The starting design was an antibody Fv that sat mainly on the loops of an SH3b domain-containing protein from Lachnospiraceae. All structures and binding outcomes described here were computed, not measured.

Target: MIYSNATFTPYLVRVSIEDLNIRKGPGTDYDKTGKYTGKGAFTIVEEAEGKGASLWGLLKSYQKKRNGWISLDYAERV

Starting design: VH: QVQLVQSGAEVKKPGASVKVSCKAFGYTFTDHRMHWVRQAPGQGLEWVGWINPDIGKTNYAQKFQGRVTMTRDTSISTAYMELSRLRSDDTAVYYCARADEEGKFLGIWGQGTMVTVSS VL: DIQMTQSPSSVSASVGDRVTIACRASESVRKLLNWYQQRPGKAPQLLIYAASTLQSGVPSRFSGSGSGTDFTLTINSLQPEDFATYYCQQIRSDRRTFGGGTKLEIK

This is the structural model for those sequences.
């Protein structure tokens, strides 16, 4: 029996608010990292459903300062 | 129970300043932005600005830039809005309102503070 | 700043009527649009967020729709307690803005 593994293709989003929380997991029930994205463009490397947003996206590899999960409600694909 | 309790009504003369307080109960004060919204008699809601009480960052509506200062004291879970150089058209009810943790909506509102500016 | 225009500015309706209130943004706010109800002498209360999601405890006769620049609030089977003023609010930008309000009066 074979289950397909979906390959996630990273994509760029633009965030239009200054203090979007970066969380330790996909949902408002996960702790905040204490850092914010700021406005700008960010690479999403994983998606997940979770409490408090339509969809959560994982930021990765931006100088270790911006790793974590954000609400994609405030993000637009570019 | 989550609630916001504001300071009492103020009567001021033109040119003075007013500082309205908003004390938060029943939640972690630093987890939620605090917004200020005013309403002149018979008029609509007008957004004044917000403060992030965690870091003290503020954002003000353009028409209030240079006249409004929002602060907080996290030791007593209290937000403040100060409006200077008051004019008669600043007469309004001033509300504090708590945003949800992600800043999507204003779910909890204070009772409002009437500020009357008259000569 | 993103400007929000509500129409009509007021409407008279009878108990049991269906009422629709419009809100238009000066630029796309996607679905980042909230609706608030304000009864006379009271602070506003959240009805709807994300254009169409009802806040907990809001009766199902309220609904919201739209995306981009054009949004509507619909009240089915109007009740006496729905006599109030309704405001839309965009949250696409840090500088939030409200619409001018729609006053709903019961005939």
């Amino acid at each position: 029996m074979i289950y397909s593994n979906a390959t996630f293709t990273p994509y760029l989003v633009r965030v239009s608010i200054e203090d979007l929380n970066i969380r330790k997991g996909p949902g408002t029930d996960y702790d905040k990292t204490g850092k914010y994205t700021g406005k700008g463009a960010f690479t999403i490397v994983e998606e997940a459903e979770g409490k408090g947003a339509s969809l959560w996206g994982l930021l990765k590899s931006y100088q270790k300062k911006r790793n974590g999960w954000i609400s994609l409600d405030y993000a637009e694909r570019v | 129970q989550v609630q916001l309790v504001q300071s009492g009504a103020e009567v001021k003369k033109p040119g003075a300043s007013v500082k309205v307080s908003c004390k938060a109960f029943g939640y972690t004060f630093t987890d939620h932005r605090m917004h200020w919204v005013r309403q002149a008699p018979g008029q609509g809601l007008e957004w004044v600005g917000w403060i992030n009480p965690d870091i003290g960052k503020t954002n003000y509506a353009q028409k209030f830039q240079g006249r409004v200062t929002m602060t907080r004291d996290t030791s007593i879970s209290t937000a403040y809005m100060e409006l200077s150089r008051l004019r008669s058209d600043d007469t309004a009810v001033y509300y504090c309102a708590r945003a949800d943790e992600e800043g999507k909506f204003l779910g909890i509102w204070g009772q409002g503070t009437m500020v009357t500016v008259s000569s | 700043d993103i400007q929000m225009t509500q129409s009509p500015s007021s409407v008279s309706a009878s108990v049991g009527d269906r009422v629709t209130i419009a809100c238009r943004a000066s630029e796309s706010v996607r679905k980042l649009l909230n609706w608030y109800q304000q009864r006379p002498g009271k602070a506003p209360q959240l009805l709807i967020y994300a254009a169409s999601t009802l806040q907990s405890g809001v009766p199902s006769r309220f609904s919201g729709s739209g995306s981009g620049t054009d949004f509507t609030l619909t009240i089915n089977s109007l009740q006496p307690e729905d006599f109030a003023t309704y405001y839309c609010q965009q949250i696409r930008s840090d500088r939030r803005t409200f619409g001018g309000g729609t006053k709903l009066e019961i005939k």

Binder residues carry H: for the heavy chain or L: for the light, and target residues have no prefix. Numbering is sequential along each chain.

CDR-H1 and CDR-H2 met Glu18, Asp19, Lys32 and Tyr36. CDR-H3 reached Asn21, Arg23, Trp56 and Tyr74, while the light chain lay along Ser16 to Glu18 and Asp73 to Glu76. Each mutant was made from, and compared with, the best design so far, called the reference.

The first mutant was H:Asn52Pro + H:Asp54Ile + L:Leu32Thr. In CDR-H2, H:Asn52 had hydrogen-bonded to Asp19 and Tyr36, and H:Asp54 had grazed Tyr36. In CDR-L1, L:Leu32 had brushed Asp73 and Tyr74. For this variant, predicted affinity declined. No reliable pose emerged, though proline could not have supplied the amide's hydrogen bonds.

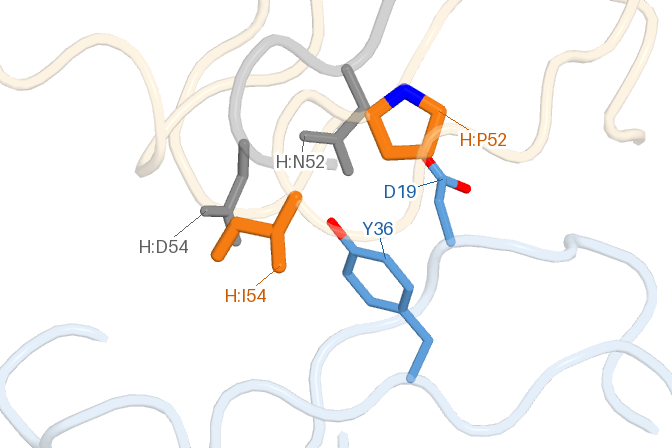
H:Asn52Pro and H:Asp54Ile are shown near Asp19 and Tyr36, with old side chains gray, new ones orange and target residues blue. The close-ups each come from a single predicted structure, whose polar contacts are dashed; the text goes by what most predictions agree on, which may be fewer bonds.

H:Trp50Phe changed a CDR-H2 residue that had only skimmed Asp19. It appeared beneficial to predicted binding and became the reference. Phenylalanine touched Asp19 just as lightly, but H:Arg33 gained a hydrogen bond to that residue's backbone and L:Leu32 settled against Asp73, while H:Asp31 lost its backbone bond to Lys32. The smaller ring may have let its neighbours seat better.

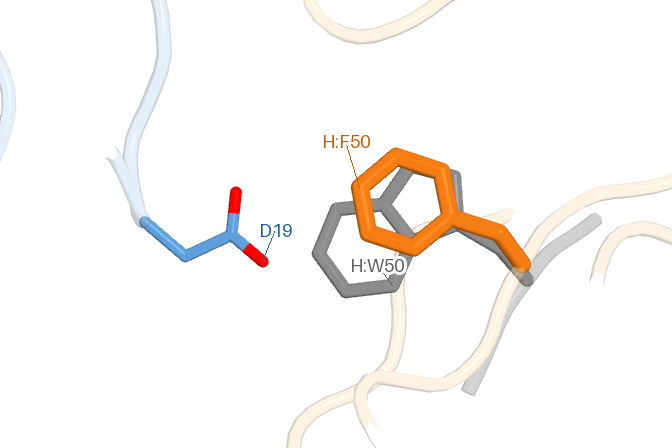
H:Trp50Phe is shown beside Asp19.

H:Asn52Arg replaced the amide that bridged Asp19 and Tyr36. Taken alone, it was predicted to weaken binding. Arginine lay against both residues but hydrogen-bonded only to Tyr36, and H:Lys57 lost its packing against Glu18. Despite the attractive charge nearby, the long side chain probably fitted less well.

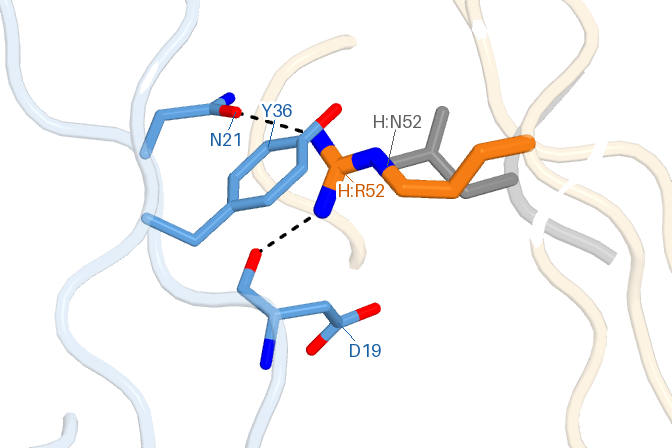
H:Asn52Arg is shown with Asp19, Asn21 and Tyr36.

Next came H:Phe50Thr + H:Asp54Pro + L:Arg92Lys. In the reference, H:Phe50 grazed Asp19, H:Asp54 hydrogen-bonded to Tyr36, and L:Arg92 of CDR-L3 made a salt bridge with Glu76 and a backbone bond to Ser16. Computed affinity fell. Threonine made no lasting contact, proline only brushed Tyr36, and lysine kept the backbone bond without the salt bridge. Any of these losses could have contributed.

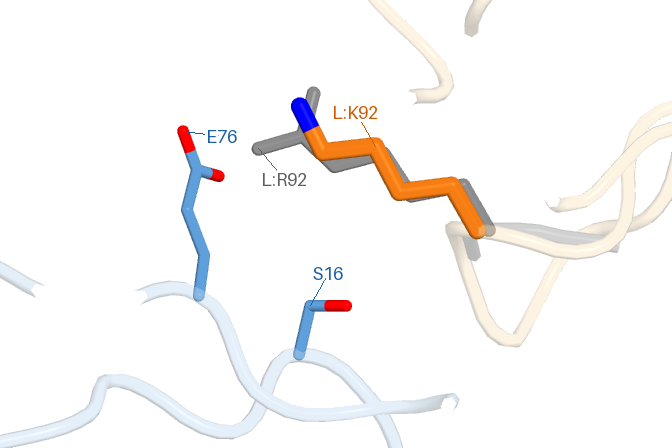
L:Arg92Lys is shown with Ser16 and Glu76.

H:Asn52Ser + L:Ser93Thr + L:Arg96His altered the bridging asparagine and two CDR-L3 residues, which had lightly touched Ile17 and, respectively, Ser16 and Tyr74. The combination appeared detrimental to modelled binding. Serine merely skimmed Asp19 and Tyr36, threonine grazed Ile17, and histidine found no stable partner. Serine may have been too short to make the bridge, though its effect was not isolated.

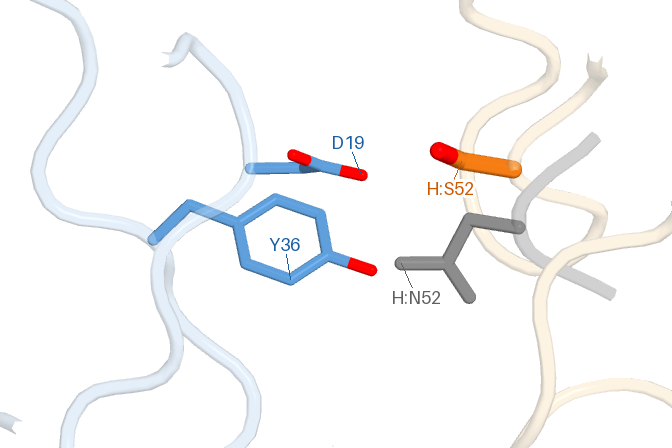
H:Asn52Ser is shown with Asp19 and Tyr36.

L:Arg30Leu + L:Ile91Gly + L:Asp94Gly spanned CDR-L1 and CDR-L3. L:Arg30 had bonded to the backbones of Asp73 and Ala75, and L:Ile91 had rested on Tyr74. L:Asp94 had lain against Ile17 and Glu18, bonded to the Glu18 backbone and paired with Lys39. This mutant was expected to bind less tightly than the reference. All three replacements made only glancing contact, and L:Arg92 lost its bond to Ser16. The glycines probably cost packing and may also have loosened the loop.

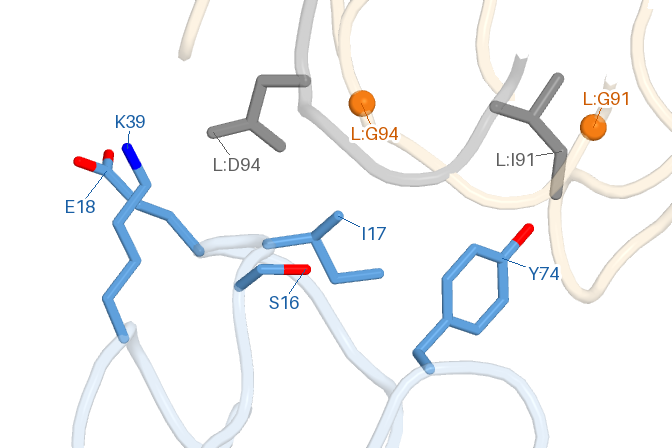
L:Asp94Gly and L:Ile91Gly are shown with Ser16, Ile17, Glu18, Lys39 and Tyr74.

H:Asp31Trp + H:Asn52Leu replaced a CDR-H1 salt-bridge partner of Lys32 and the amide between Asp19 and Tyr36. Predicted affinity declined. Tryptophan held Lys32 only through a backbone bond, and leucine pressed against Asp19 and Tyr36 without hydrogen bonding. Nonpolar bulk seemed a poor substitute for polar pairing here, even with a new salt bridge from L:Arg96 to Asp19.

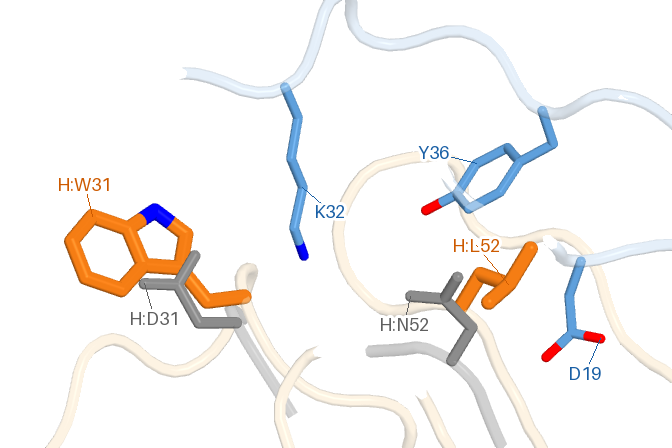
H:Asn52Leu and H:Asp31Trp are shown with Asp19, Lys32 and Tyr36.

L:Leu32Asn put an amide where leucine had leaned on Asp73. It appeared harmful to computed binding. Asparagine hydrogen-bonded to the Asp73 backbone, while H:Glu101 lost its packing against Thr28. A polar group must shed water to enter an interface, and the new bond may not have repaid that cost.

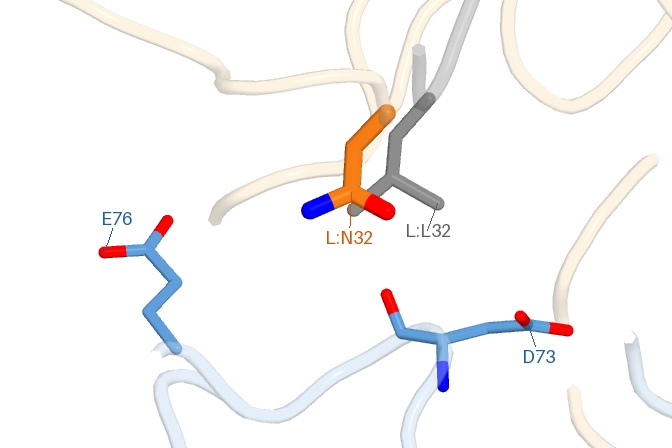
L:Leu32Asn is shown with Asp73 and Glu76.

L:Asp94Asn neutralized the aspartate that bonded to the Glu18 backbone and paired with Lys39, but also sat near the like charges of Glu18 and Asp19. Taken alone, it was predicted to make binding far weaker. No dependable pose was obtained, so the contacts could not explain why so conservative a change cost so much.

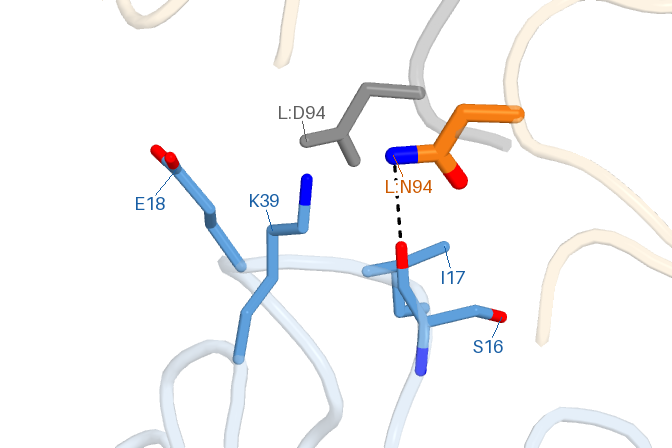
L:Asp94Asn is shown with Ser16, Ile17, Glu18 and Lys39.

L:Arg95Pro changed a CDR-L3 residue with no persistent target contact. For this mutant, modelled affinity dropped sharply. Proline made no lasting contact either, but neighbouring L:Asp94 lost its hold on Ile17 and the Glu18 backbone. Proline restricts backbone geometry and probably distorted the loop that presented those contacts.

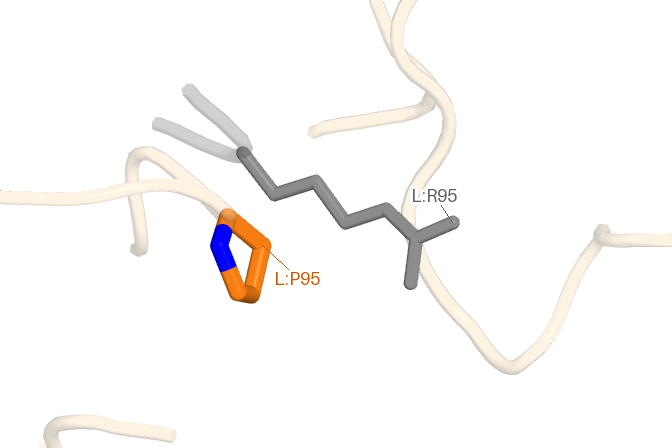
L:Arg95Pro is shown with no target residue close enough to draw.

H:Arg33Asp + H:Phe50Trp reversed the charge of a CDR-H1 arginine that had packed, hydrogen-bonded and paired with Asp19, and restored tryptophan where phenylalanine had grazed that residue. The pair appeared severely detrimental to predicted binding and gave no trustworthy pose. Since the starting design had accommodated tryptophan, repulsion between H:Asp33 and Asp19 was the likelier main cause.

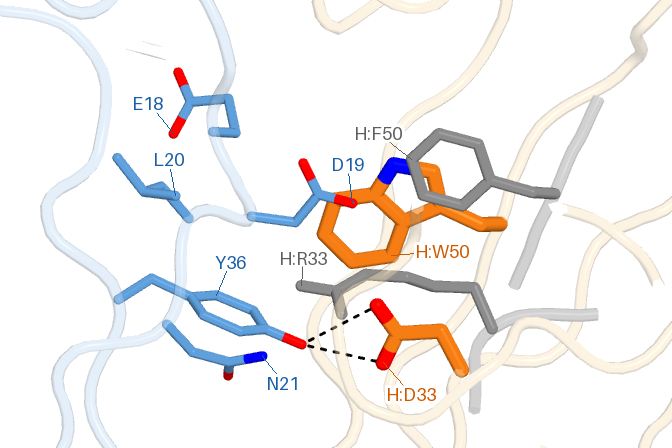
H:Arg33Asp and H:Phe50Trp are shown with Glu18, Asp19, Leu20, Asn21 and Tyr36.

H:Arg33Gln + H:Gly103Tyr changed the same arginine and a CDR-H3 glycine whose backbone bonded to Tyr74. This mutant was expected to bind more tightly, and it became the reference, retaining H:Phe50. Glutamine hydrogen-bonded to Asp19, while tyrosine kept the backbone bond and added packing against Gly52 and Ala53. H:Glu101 traded contacts with Asn21 and Thr28 for salt bridges to Arg23 and Lys32, and L:Arg30 paired with Glu76. The ring may have filled unused space, but neither mutation was tested separately.

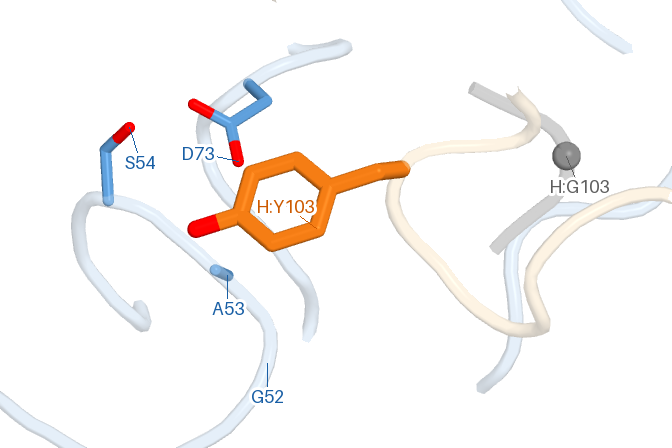
H:Gly103Tyr is shown with Gly52, Ala53, Ser54 and Asp73, with the old binder laid onto the new pose.

H:Asp54Leu + H:Glu102Tyr replaced two acids. H:Asp54 had hydrogen-bonded to Tyr36, while H:Glu102 of CDR-H3 had bonded to Asn21, paired with Arg23 and rested against Trp56. Computed affinity declined steeply. The pose was too uncertain to read, but tyrosine could not have reproduced the salt bridge and may have crowded the site.

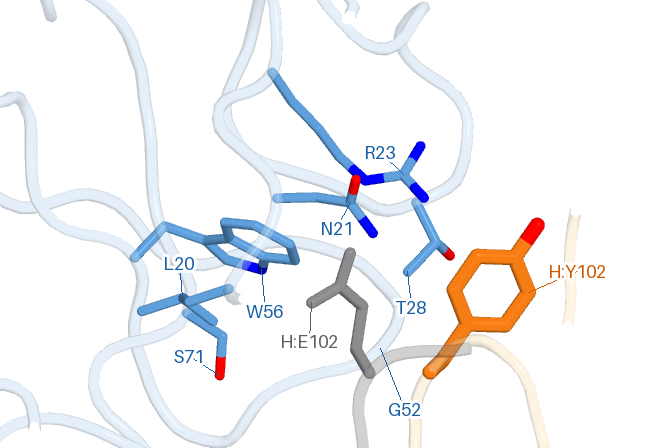
H:Glu102Tyr is shown among target residues including Asn21, Arg23, Thr28 and Trp56.

L:Leu32Val + L:Ser93Thr + L:Asp94Ser followed. In the reference, L:Leu32 lay against Tyr74, L:Ser93 brushed Ile17, and L:Asp94 contacted Ile17 and the Glu18 backbone, close to the like charge of Asp19. The combination appeared beneficial to modelled binding and was carried forward. The pose shifted: valine met Ile17 and Tyr74, threonine rested on Glu18, and serine hydrogen-bonded to Glu18 through both backbone and side chain. H:Asp54 left Tyr36 and replaced H:Asp31 as a salt-bridge partner of Lys32, while H:Gln33 gained a bond to Tyr36 and H:Asn52 lost its bond to Asp19. Keeping hydrogen bonds while shedding a negative charge may have helped, although L:Asp94Asn had shown that neutralization alone was not enough.

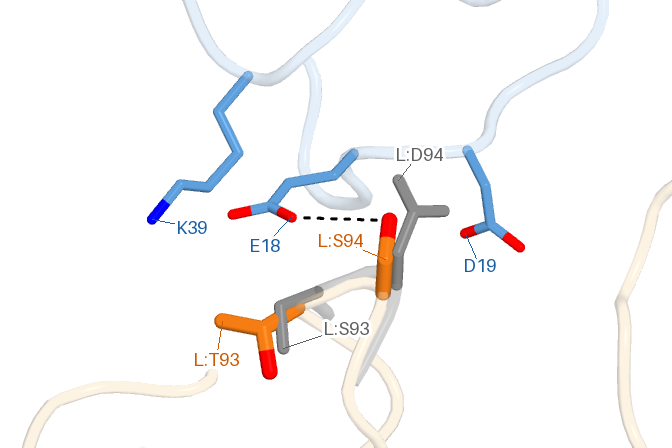
L:Asp94Ser and L:Ser93Thr are shown with Glu18, Asp19 and Lys39, with the old binder laid onto the new pose.

H:Asn52Met + H:Glu102Met replaced the amide bonded to Tyr36 and the glutamate lodged among Asn21, Arg23, Thr28 and Trp56. This mutant was predicted to bind far less tightly than the reference. No credible pose resulted. Methionine resembles glutamate in length but lacks charge and hydrogen-bonds poorly, so lost polar contacts at either site were a plausible cause.

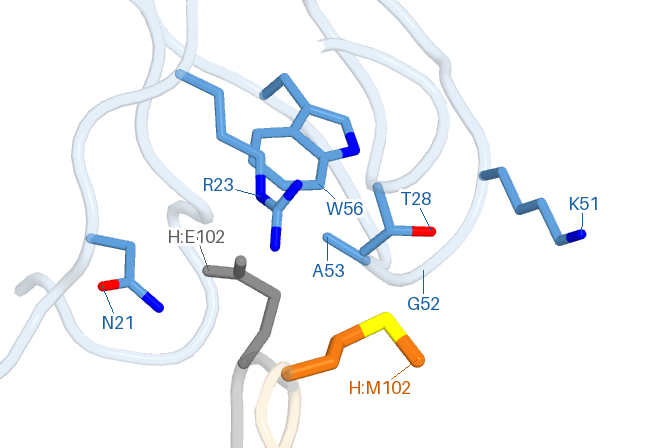
H:Glu102Met is shown among target residues including Asn21, Arg23, Thr28 and Trp56.

The best design overall carried H:Arg33Gln + H:Trp50Phe + H:Gly103Tyr + L:Leu32Val + L:Ser93Thr + L:Asp94Ser. Its predicted binding was far better than that of the starting design, and its interface was modelled with confidence.

Final design: VH: QVQLVQSGAEVKKPGASVKVSCKAFGYTFTDHQMHWVRQAPGQGLEWVGFINPDIGKTNYAQKFQGRVTMTRDTSISTAYMELSRLRSDDTAVYYCARADEEYKFLGIWGQGTMVTVSS VL: DIQMTQSPSSVSASVGDRVTIACRASESVRKVLNWYQQRPGKAPQLLIYAASTLQSGVPSRFSGSGSGTDFTLTINSLQPEDFATYYCQQIRTSRRTFGGGTKLEIK

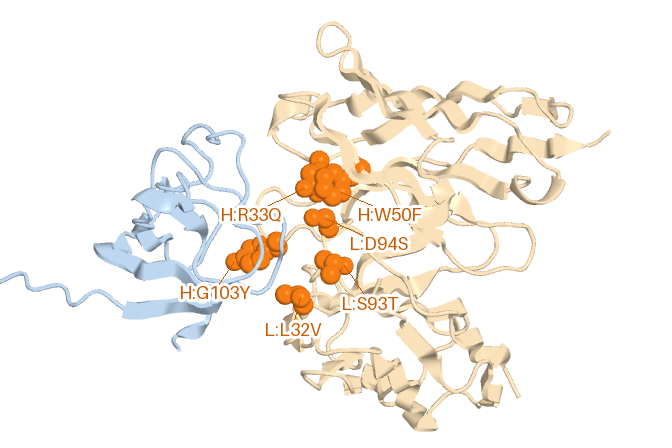
The final complex is shown with the target pale blue, the binder pale orange and the side chains that differ from the start as orange spheres.

On the heavy chain, the predictions favored well-matched polar groups: glutamates at H:101 and H:102 facing Asn21 and Arg23, aspartate at H:54 for Lys32, and amides at H:33 and H:52 for the Asp19 and Tyr36 patch. H:Lys104 and L:Arg96 also engaged Asp19. Phenylalanine was preferred to tryptophan at H:50, the only gain traced to a single mutation, and tyrosine at H:103 ended up against Asp73 and Tyr74.

On the light chain, they favored nonpolar side chains at L:32 and L:91 over Ile17 and Tyr74, with small hydroxyl residues at L:93 and L:94 beside Glu18, at least alongside L:Val32. Arginine at L:30 paired with Glu76, and L:Arg92 held the target backbone at Ser16 and Glu18. The predictions disfavored an acid at H:33, proline at L:95, asparagine at L:32 or L:94, and the mutant with glycines in CDR-L3. They also disfavored every mutant that replaced H:Asn52, H:Asp54 or H:Glu102, though most of those carried several mutations at once.